The target is methylated-DNA--protein-cysteine methyltransferase.

Target sequence: MFLTRLDSPIGRLELVGDEVAVTALTIERDGVLPHDGEPERSNDVLDAACEQLVEYFAGTRTEFDVPVRLVGTPFQRAVWGELERLGWGEATSYGALAAAVGRPGSARAIGGAVGANPVPIIVGCHRVLASDGRITGYSGGEGIPTKLWLLGHERIGFAA

Starting nanobody, numbered sequentially along the chain: QVQLVESGGGLVQAGGSLRLSCAASGSVFSITLAGWYRQAPGKQRELVAVILDTGITYYADSVEGRSTISSDNAKNTVYLQLSSLKPEDTAVYYCNAFIPTSPDSFRGYNYWGQGTQVTVSS

A model of the two together, with the target as the first chain:
């Protein structure tokens, strides 16, 4: 297991990877990360991911070019695959994602899969809004405030 | 070294208004993200409003249209104006803010205040 940490405007980030891919990204919540206390052991993939995240937060990068490995159910992977198609500044809805994965009307199940995204920020689960453009939740970091920061950073509008 | 202190709570009649203040003291260069939460007895803490240093705001459904969050960066103070208060708004209100350790660093911390009581009588 390779592990590194990075400071960010939304709190500390923890990246986990294998020899070839990022497998998890966690945004600290209440000052805590899952592997706090464990020594860092980075590799070329995590170093590249951290460099790209620094550029993203500085406003000089809009697309990530690092391999990710997303472990989950076939349904989750289908949802996360659709999230990977979203670019900087683009948004979608839970309903549109449901249709895209061949399960129209399954917005609640889509919400569960979106929230289970193992590599947020790089895989843009923050870009998913309700059909009316409202924010209904976020599982990462401090929750809705973290999502608001990411949406504002990418200039994605949302309904009040 | 950084402390958040809430003020402006108290007893108010239904239909009334209150302005809550959250002042950050200590070595504060900026407040990049701040929010108000509340917790009624026997309930979980819930988000009320958020403000970013960019001016973007967010309001929970329960207070939308009855509240305004604002900031005064010169005073490192965040405000929550509540109007048309209802008995169900009775709670301890907490301020939360993310404050960078320096102007040139992404490193920062989330701080919480001790809370201020708001009581709305019918």
């Amino acid at each position: 297991m390779f592990l590194t940490r990075l400071d960010s405007p939304i709190g500390r980030l923890e990246l986990v990877g294998d020899e070839v891919a990022v497998t998890a990204l966690t945004i600290e919540r209440d000052g805590v990360l899952p592997h706090d206390g464990e020594p860092e052991r980075s590799n070329d993939v995590l170093d590249a991911a951290c460099e790209q995240l620094v550029e993203y937060f500085a406003g000089t990068r809009t697309e990530f070019d690092v391999p990710v490995r997303l472990v989950g159910t076939p349904f989750q992977r289908a949802v996360w695959g659709e999230l990977e198609r979203l670019g900087w500044g683009e948004a979608t809805s839970y309903g549109a994602l449901a249709a895209a994965v061949g399960r129209p009307g399954s917005a609640r199940a889509i919400g569960g899969a979106v929230g289970a995204n193992p590599v947020p920020i790089i895989v843009g689960c923050h870009r998913v809004l309700a059909s009316d453009g409202r924010i209904t939740g976020y599982s990462g970091g401090e929750g809705i405030p973290t999502k608001l920061w990411l949406l504002g950073h990418e200039r994605i509008g949302f309904a009040a | 070294q950084v402390q958040l202190v809430e003020s402006g709570g108290g007893l108010v009649q239904a239909g009334g208004s209150l302005r809550l203040s959250c002042a950050a003291s200590g070595s504060v260069f900026s407040i990049t993200l701040a929010g108000w939460y509340r917790q009624a007895p026997g309930k979980q803490r819930e988000l009320v409003a958020v403000i970013l240093d960019t001016g973007i705001t967010y309001y929970a459904d329960s207070v939308e249209g009855r509240s305004t969050i604002s900031s005064d960066n010169a005073k490192n103070t965040v405000y929550l104006q509540l109007s048309s208060l209802k008995p169900e708004d009775t709670a301890v209100y907490y301020c939360n803010a993310f404050i960078p350790t320096s102007p040139d660093s992404f490193r920062g911390y989330n701080y919480w205040g001790q809370g201020t009581q708001v009581t709305v009588s019918s």

The structures here are models, and every effect on binding comes from a computed interface score rather than an experiment.

## Variant 1: R107I

The binder's R107, in CDR3, lies against target D7 and forms a salt bridge with it. Can isoleucine take its place?

R107I is far inferior by the score, and the starting design remains the running best. The variant yields no reliable model of the complex. Isoleucine cannot pair with a carboxylate, so the likely cause is the loss of a charged anchor.

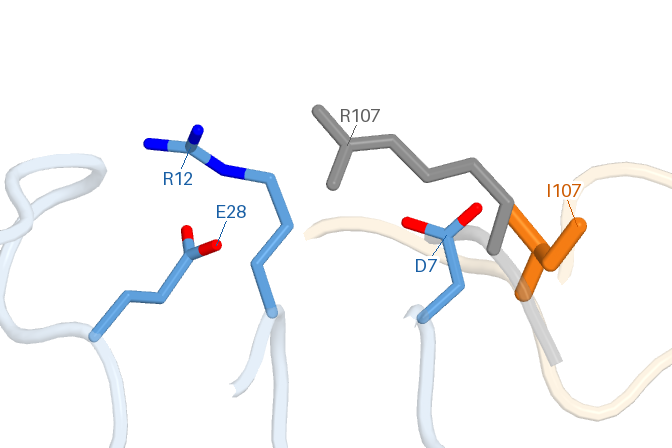
R107I is shown with target D7, R12 and E28, the old side chain in gray, the new one in orange and the target's residues in blue. Dashes in these pictures mark polar contacts in a single prediction; the text counts only contacts that most of the models share.

## Variant 2: T32V

In CDR1, T32 makes no consistent contact with the target. What happens when T32V trades its hydroxyl for a methyl group?

The variant comes out far behind in the prediction and is dropped. V32 grazes target W149, and binder L52 now meets target L148. These added contacts do not explain the setback.

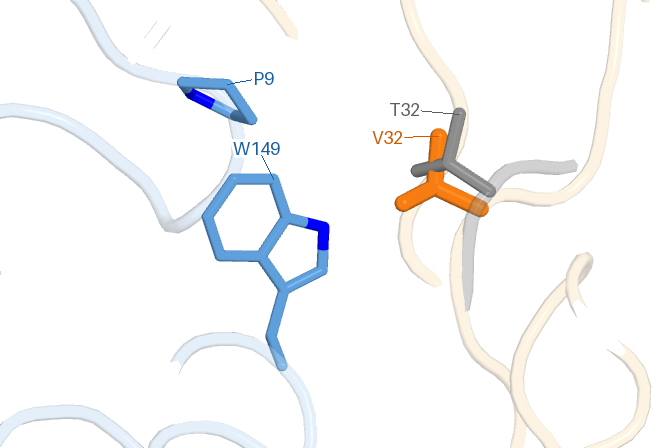
T32V is shown with target P9 and W149.

## Variant 3: T57F

The binder's T57, in CDR2, only brushes target F158. Does an aromatic ring matter at so marginal a position?

T57F is superior by the score and becomes the running best. The new ring still only brushes target F158, but binder L52 now rests against target L148 and W149. The benefit may be indirect, with the ring settling CDR2 against this hydrophobic helix.

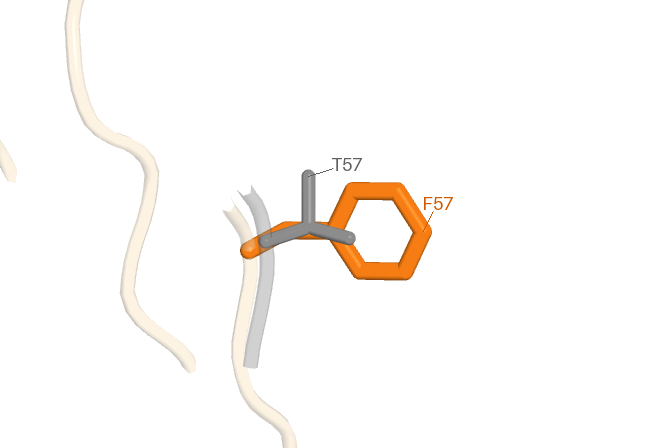
T57F is shown with no target residue close enough to be drawn.

## Variant 4: T32V, F98Y and G108A

The binder's F98, in CDR3, sits against target P9 and G11, while T32 and G108 have no regular partners. How do T32V, F98Y and G108A fare together?

They come out behind in the prediction, and none is kept. Y98 contacts target I10 and hydrogen-bonds to target E142, V32 skims target W149, and A108 skims target S8 and P9. Meanwhile, binder F106 loses target V54, and binder R107 presses against the like-charged target R12. A rearranged CDR3 may be responsible, but no single edit can be blamed.

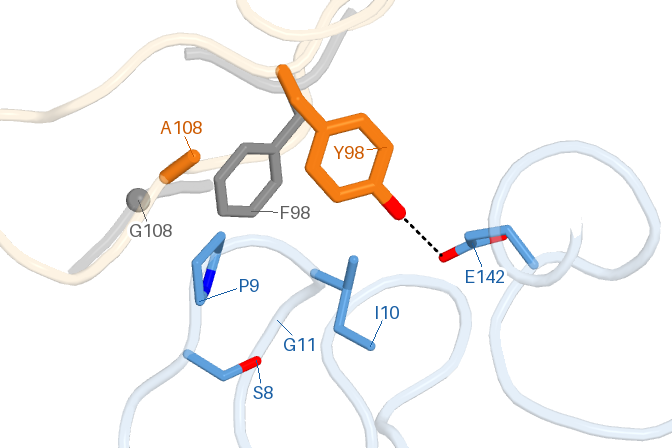
F98Y and G108A are shown with target S8, P9, I10, G11 and E142.

## Variant 5: F98Y

Made alone, F98Y adds just a hydroxyl to the ring that lies on target P9 and G11. How does the interface respond?

By the score, the variant is far inferior to the running best. Y98 hydrogen-bonds to the backbone of target S8 and G11 and lies along P9, I10 and G11. Despite some gains elsewhere, binder L33 loses target W149, binder L47 loses target P145, and binder F106 loses target V54. Binder R107 again nears target R12. Accommodating the hydroxyl probably shifts the binder at the expense of hydrophobic packing, so new hydrogen bonds need not mean a better design.

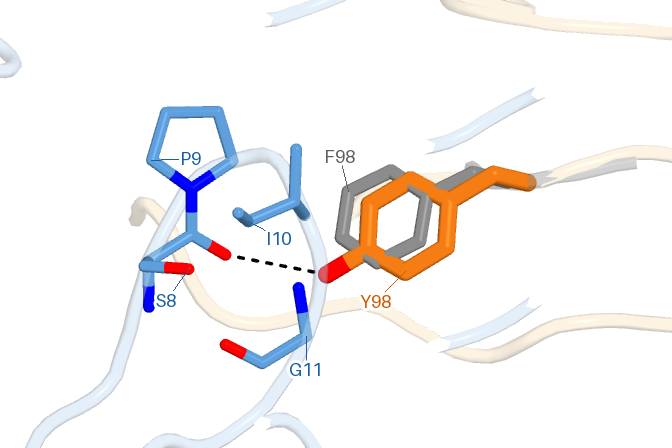
F98Y is shown with target S8, P9, I10 and G11.

## Variant 6: P100R, F106N and G108A

Within CDR3, F106 spreads across target D7, S8, P9, V54, F57 and A58, whereas P100 and G108 make no lasting contact. What comes of combining P100R, F106N and G108A?

This variant comes out ahead in the prediction, and all three edits join T57F in the running best. N106 touches only target S8 and P9, and R100 finds no steady partner. A108 rests on target P9 and forms a backbone-to-backbone hydrogen bond with target S8. Binder F98 moves from target P9 to I10 and E142, binder Y58 gains target I135, and binder L52 leaves target W149. CDR3 plausibly fits the target's loop better, although the credit cannot be divided among the edits.

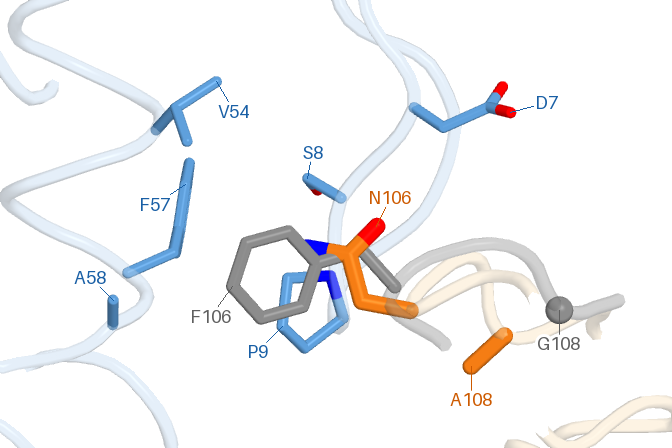
F106N and G108A are shown with target D7, S8, P9, V54, F57 and A58.

## Variant 7: L33W

The binder's L33, in CDR1, nestles against target P145 and W149. What does tryptophan do on this hydrophobic patch?

L33W falls far behind in the prediction, so leucine stays. W33 touches the same two residues, while binder N110 loses its hydrogen bond to target E142. The larger ring finds no new partner and may nudge the neighboring CDR3 out of position.

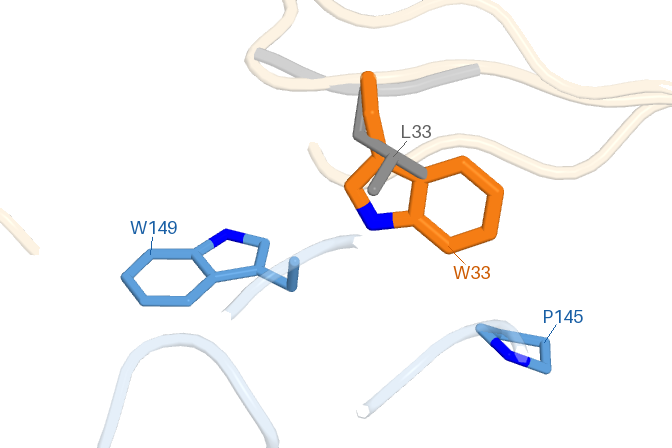
L33W is shown with target P145 and W149, the old binder overlaid on the new pose.

## Variant 8: T32V

In the running best, binder T32 now lightly touches target P9. How does T32V behave in this setting?

Here it is superior by the score and is carried forward. V32 grazes both target P9 and W149, binder I56 gains target G152, and binder L47 loses target P145. With the CDR2 and CDR3 edits in place, valine may sit better between two nonpolar residues, though such light contacts hardly explain the reversal from variant 2. An edit's predicted effect can depend on the rest of the design.

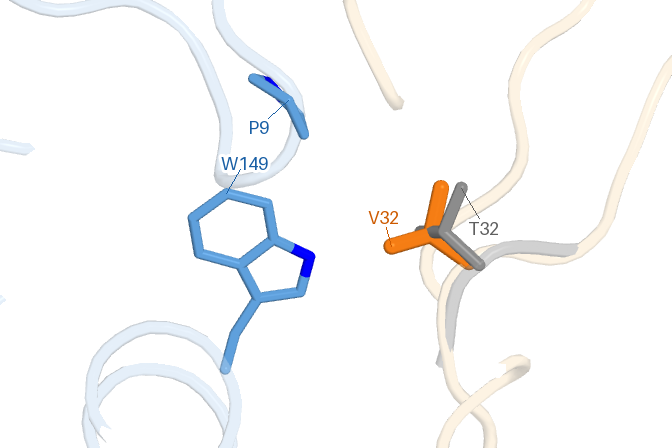
T32V is shown with target P9 and W149.

## Variant 9: V32A, F57W and N110G

Binder V32 grazes target P9 and W149, binder F57 brushes target F158, and N110 in CDR3 both touches and hydrogen-bonds to target E142. Where do V32A, F57W and N110G lead?

The combination is far inferior by the score, has no dependable pose, and is discarded. Glycine removes the side chain that engages target E142 and may loosen CDR3. That is a plausible cause, but the other two edits could also contribute.

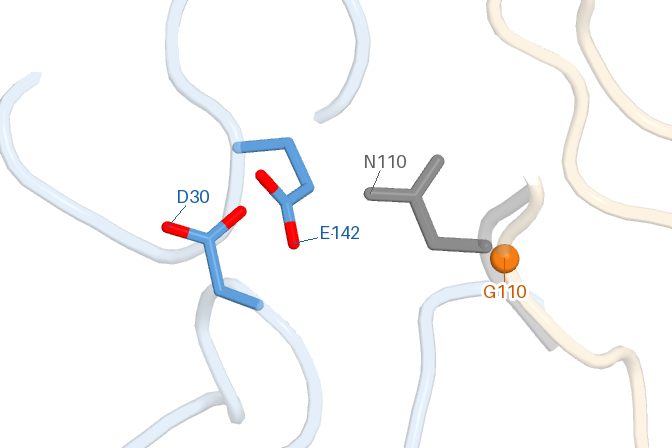
N110G is shown with target D30 and E142, the variant overlaid on the earlier design's pose.

## Variant 10: R107T, A108E and N110Y

Binder R107 now contacts target D7 and R12 and forms a salt bridge with target E28. Binder A108 holds target S8 and P9, and binder N110 bonds to target E142. What follows from R107T, A108E and N110Y?

The variant comes out far behind in the prediction, with no convincing placement on the target, and the running best stands. Removing a positive charge and adding a negative one probably suits this largely acidic region poorly. Tyrosine may also be too bulky at 110, but the effects cannot be separated.

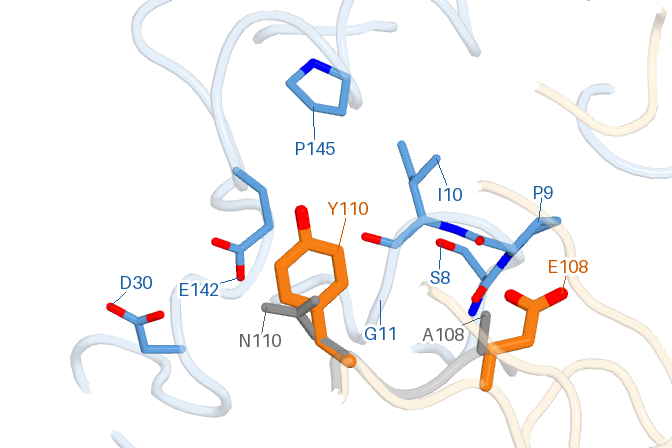
N110Y and A108E are shown with target S8, P9, I10, G11, D30, E142 and P145, the variant overlaid on the earlier design's pose.

## Variant 11: N106Y

Binder N106 rests on target S8. How does N106Y, which returns an aromatic ring to this position, compare?

It is inferior by the score, and asparagine stays. Y106 contacts target P9 instead. The salt bridge from binder R107 to target E28 disappears, as do the hydrogen bond from binder N110 to target E142 and the contact of binder I56 with target G152. In this version of CDR3, a large ring seems to disturb the surrounding polar pairs.

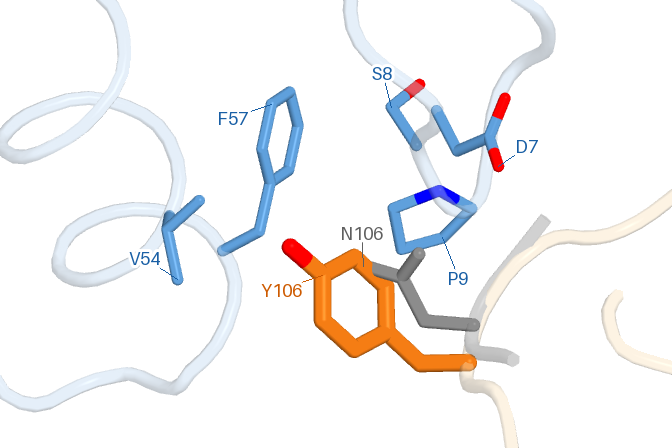
N106Y is shown with target D7, S8, P9, V54 and F57.

## Variant 12: L52F, N106K and R107Y

In CDR2, L52 leans on target L148. Binder N106 touches target S8, and binder R107 meets target D7, R12 and E28. What is the effect of L52F, N106K and R107Y together?

The prediction puts them far behind, and none is adopted. No trustworthy pose emerges. Lysine at 106 may be unable to replace the charge lost at 107, echoing variant 1, though crowding at 52 cannot be excluded.

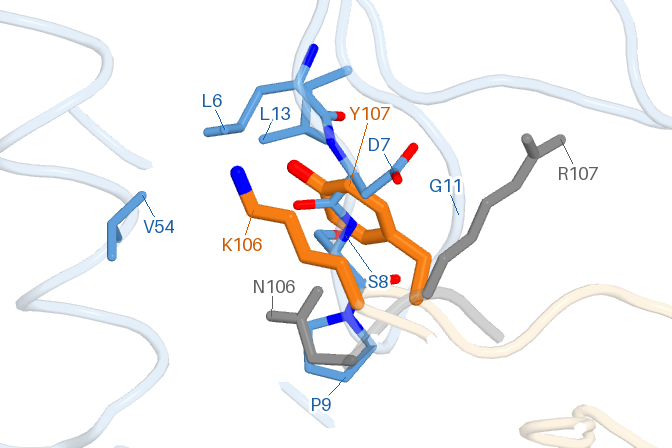
R107Y and N106K are shown with target L6, D7, S8, P9, G11, L13 and V54, the variant overlaid on the earlier design's pose.

## Variant 13: R107Q

Binder R107 touches target D7 and pairs with target E28, but also lies close to the positive target R12. How does neutral glutamine balance attraction and repulsion?

R107Q comes out behind in the prediction, so arginine remains. Q107 keeps target D7 and hydrogen-bonds to the backbone of target S8, but the salt bridge is gone. Binder N106 slides from target S8 to P9, and binder I56 leaves target G152. The salt bridge appears to be worth more than relief from the nearby like charge.

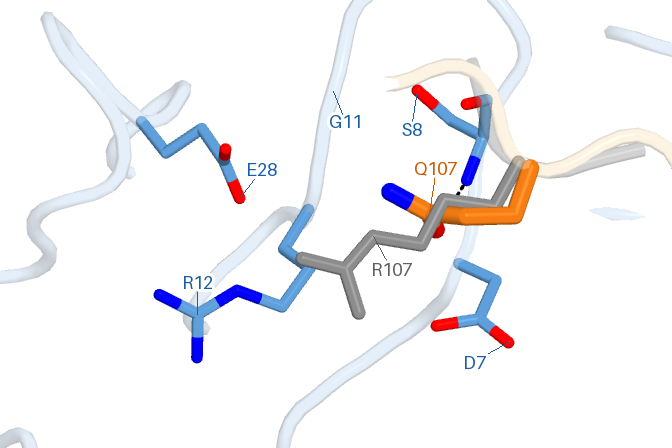
R107Q is shown with target D7, S8, G11, R12 and E28.

## Variant 14: Y58F

In CDR2, Y58 lies against target I135, I144 and L148. Does it matter if Y58F removes the hydroxyl?

The two designs are about level by the score, and the running best keeps tyrosine. F58 retains all three partners, while binder N106 gains target P9 and binder I56 loses target G152. The ring apparently does the work on this nonpolar surface.

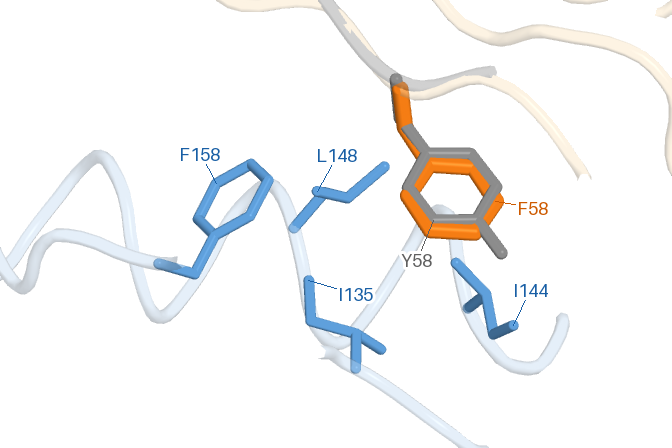
Y58F is shown with target I135, I144, L148 and F158.

## Variant 15: I56R

Also in CDR2, I56 sits against target G152 and F158. What does a long, charged side chain do here?

I56R is far inferior by the score and is not kept. R56 only skims target G152 and no longer contacts F158. Arginine probably gives up snug hydrophobic packing without finding an acidic partner in return.

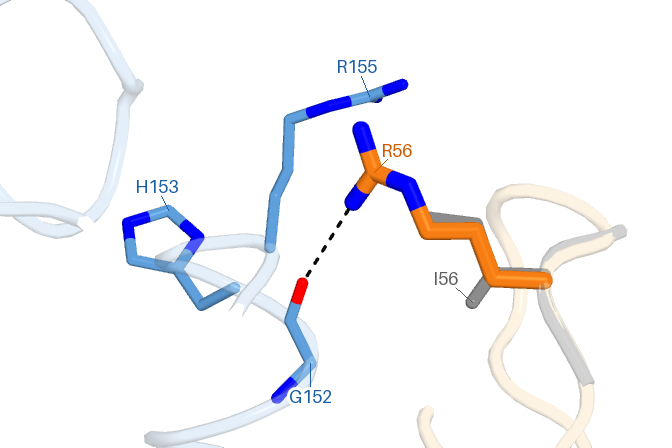
I56R is shown with target G152, H153 and R155, the old binder overlaid on the new pose.

## The overall best

Variant 8 is the overall best, carrying T32V, T57F, P100R, F106N and G108A. It comes out far ahead of the start in the prediction, and its interface is modelled with confidence.

Final sequence: QVQLVESGGGLVQAGGSLRLSCAASGSVFSIVLAGWYRQAPGKQRELVAVILDTGIFYYADSVEGRSTISSDNAKNTVYLQLSSLKPEDTAVYYCNAFIRTSPDSNRAYNYWGQGTQVTVSS

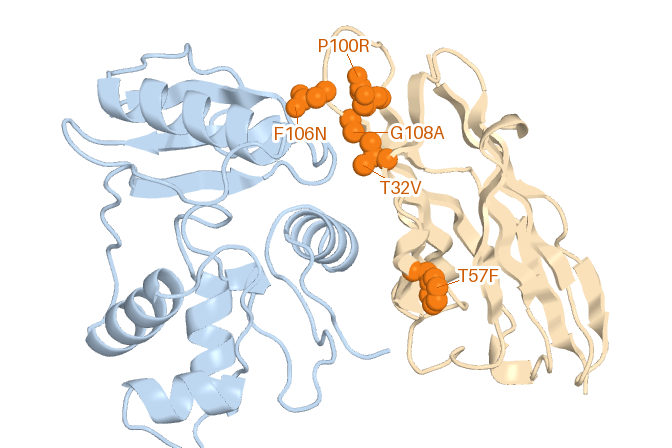
The final complex is shown with the target in pale blue, the binder in pale orange and the side chains that differ from the start as orange spheres.

## What this target wants

The predictions favor nonpolar side chains against the target's helix from I144 to G152 and nearby I135 and F158. Binder L33, L47, V50, L52, I56 and Y58 cover this surface, with phenylalanine serving about as well as tyrosine at 58. Phenylalanine at 57 seems to help indirectly, and valine at 32 helps only in the later background.

Along the target's loops, they favor a CDR3 with F98 against target I10 and E142, arginine at 107 reaching target D7 or E28, and N110 bonding to target E142. Compact N106 and A108 fit beside target S8 and P9, although their gain comes jointly with P100R.

The predictions argue against tryptophan at 33, arginine at 56, tyrosine at 98 or 106, and losing the positive charge at 107.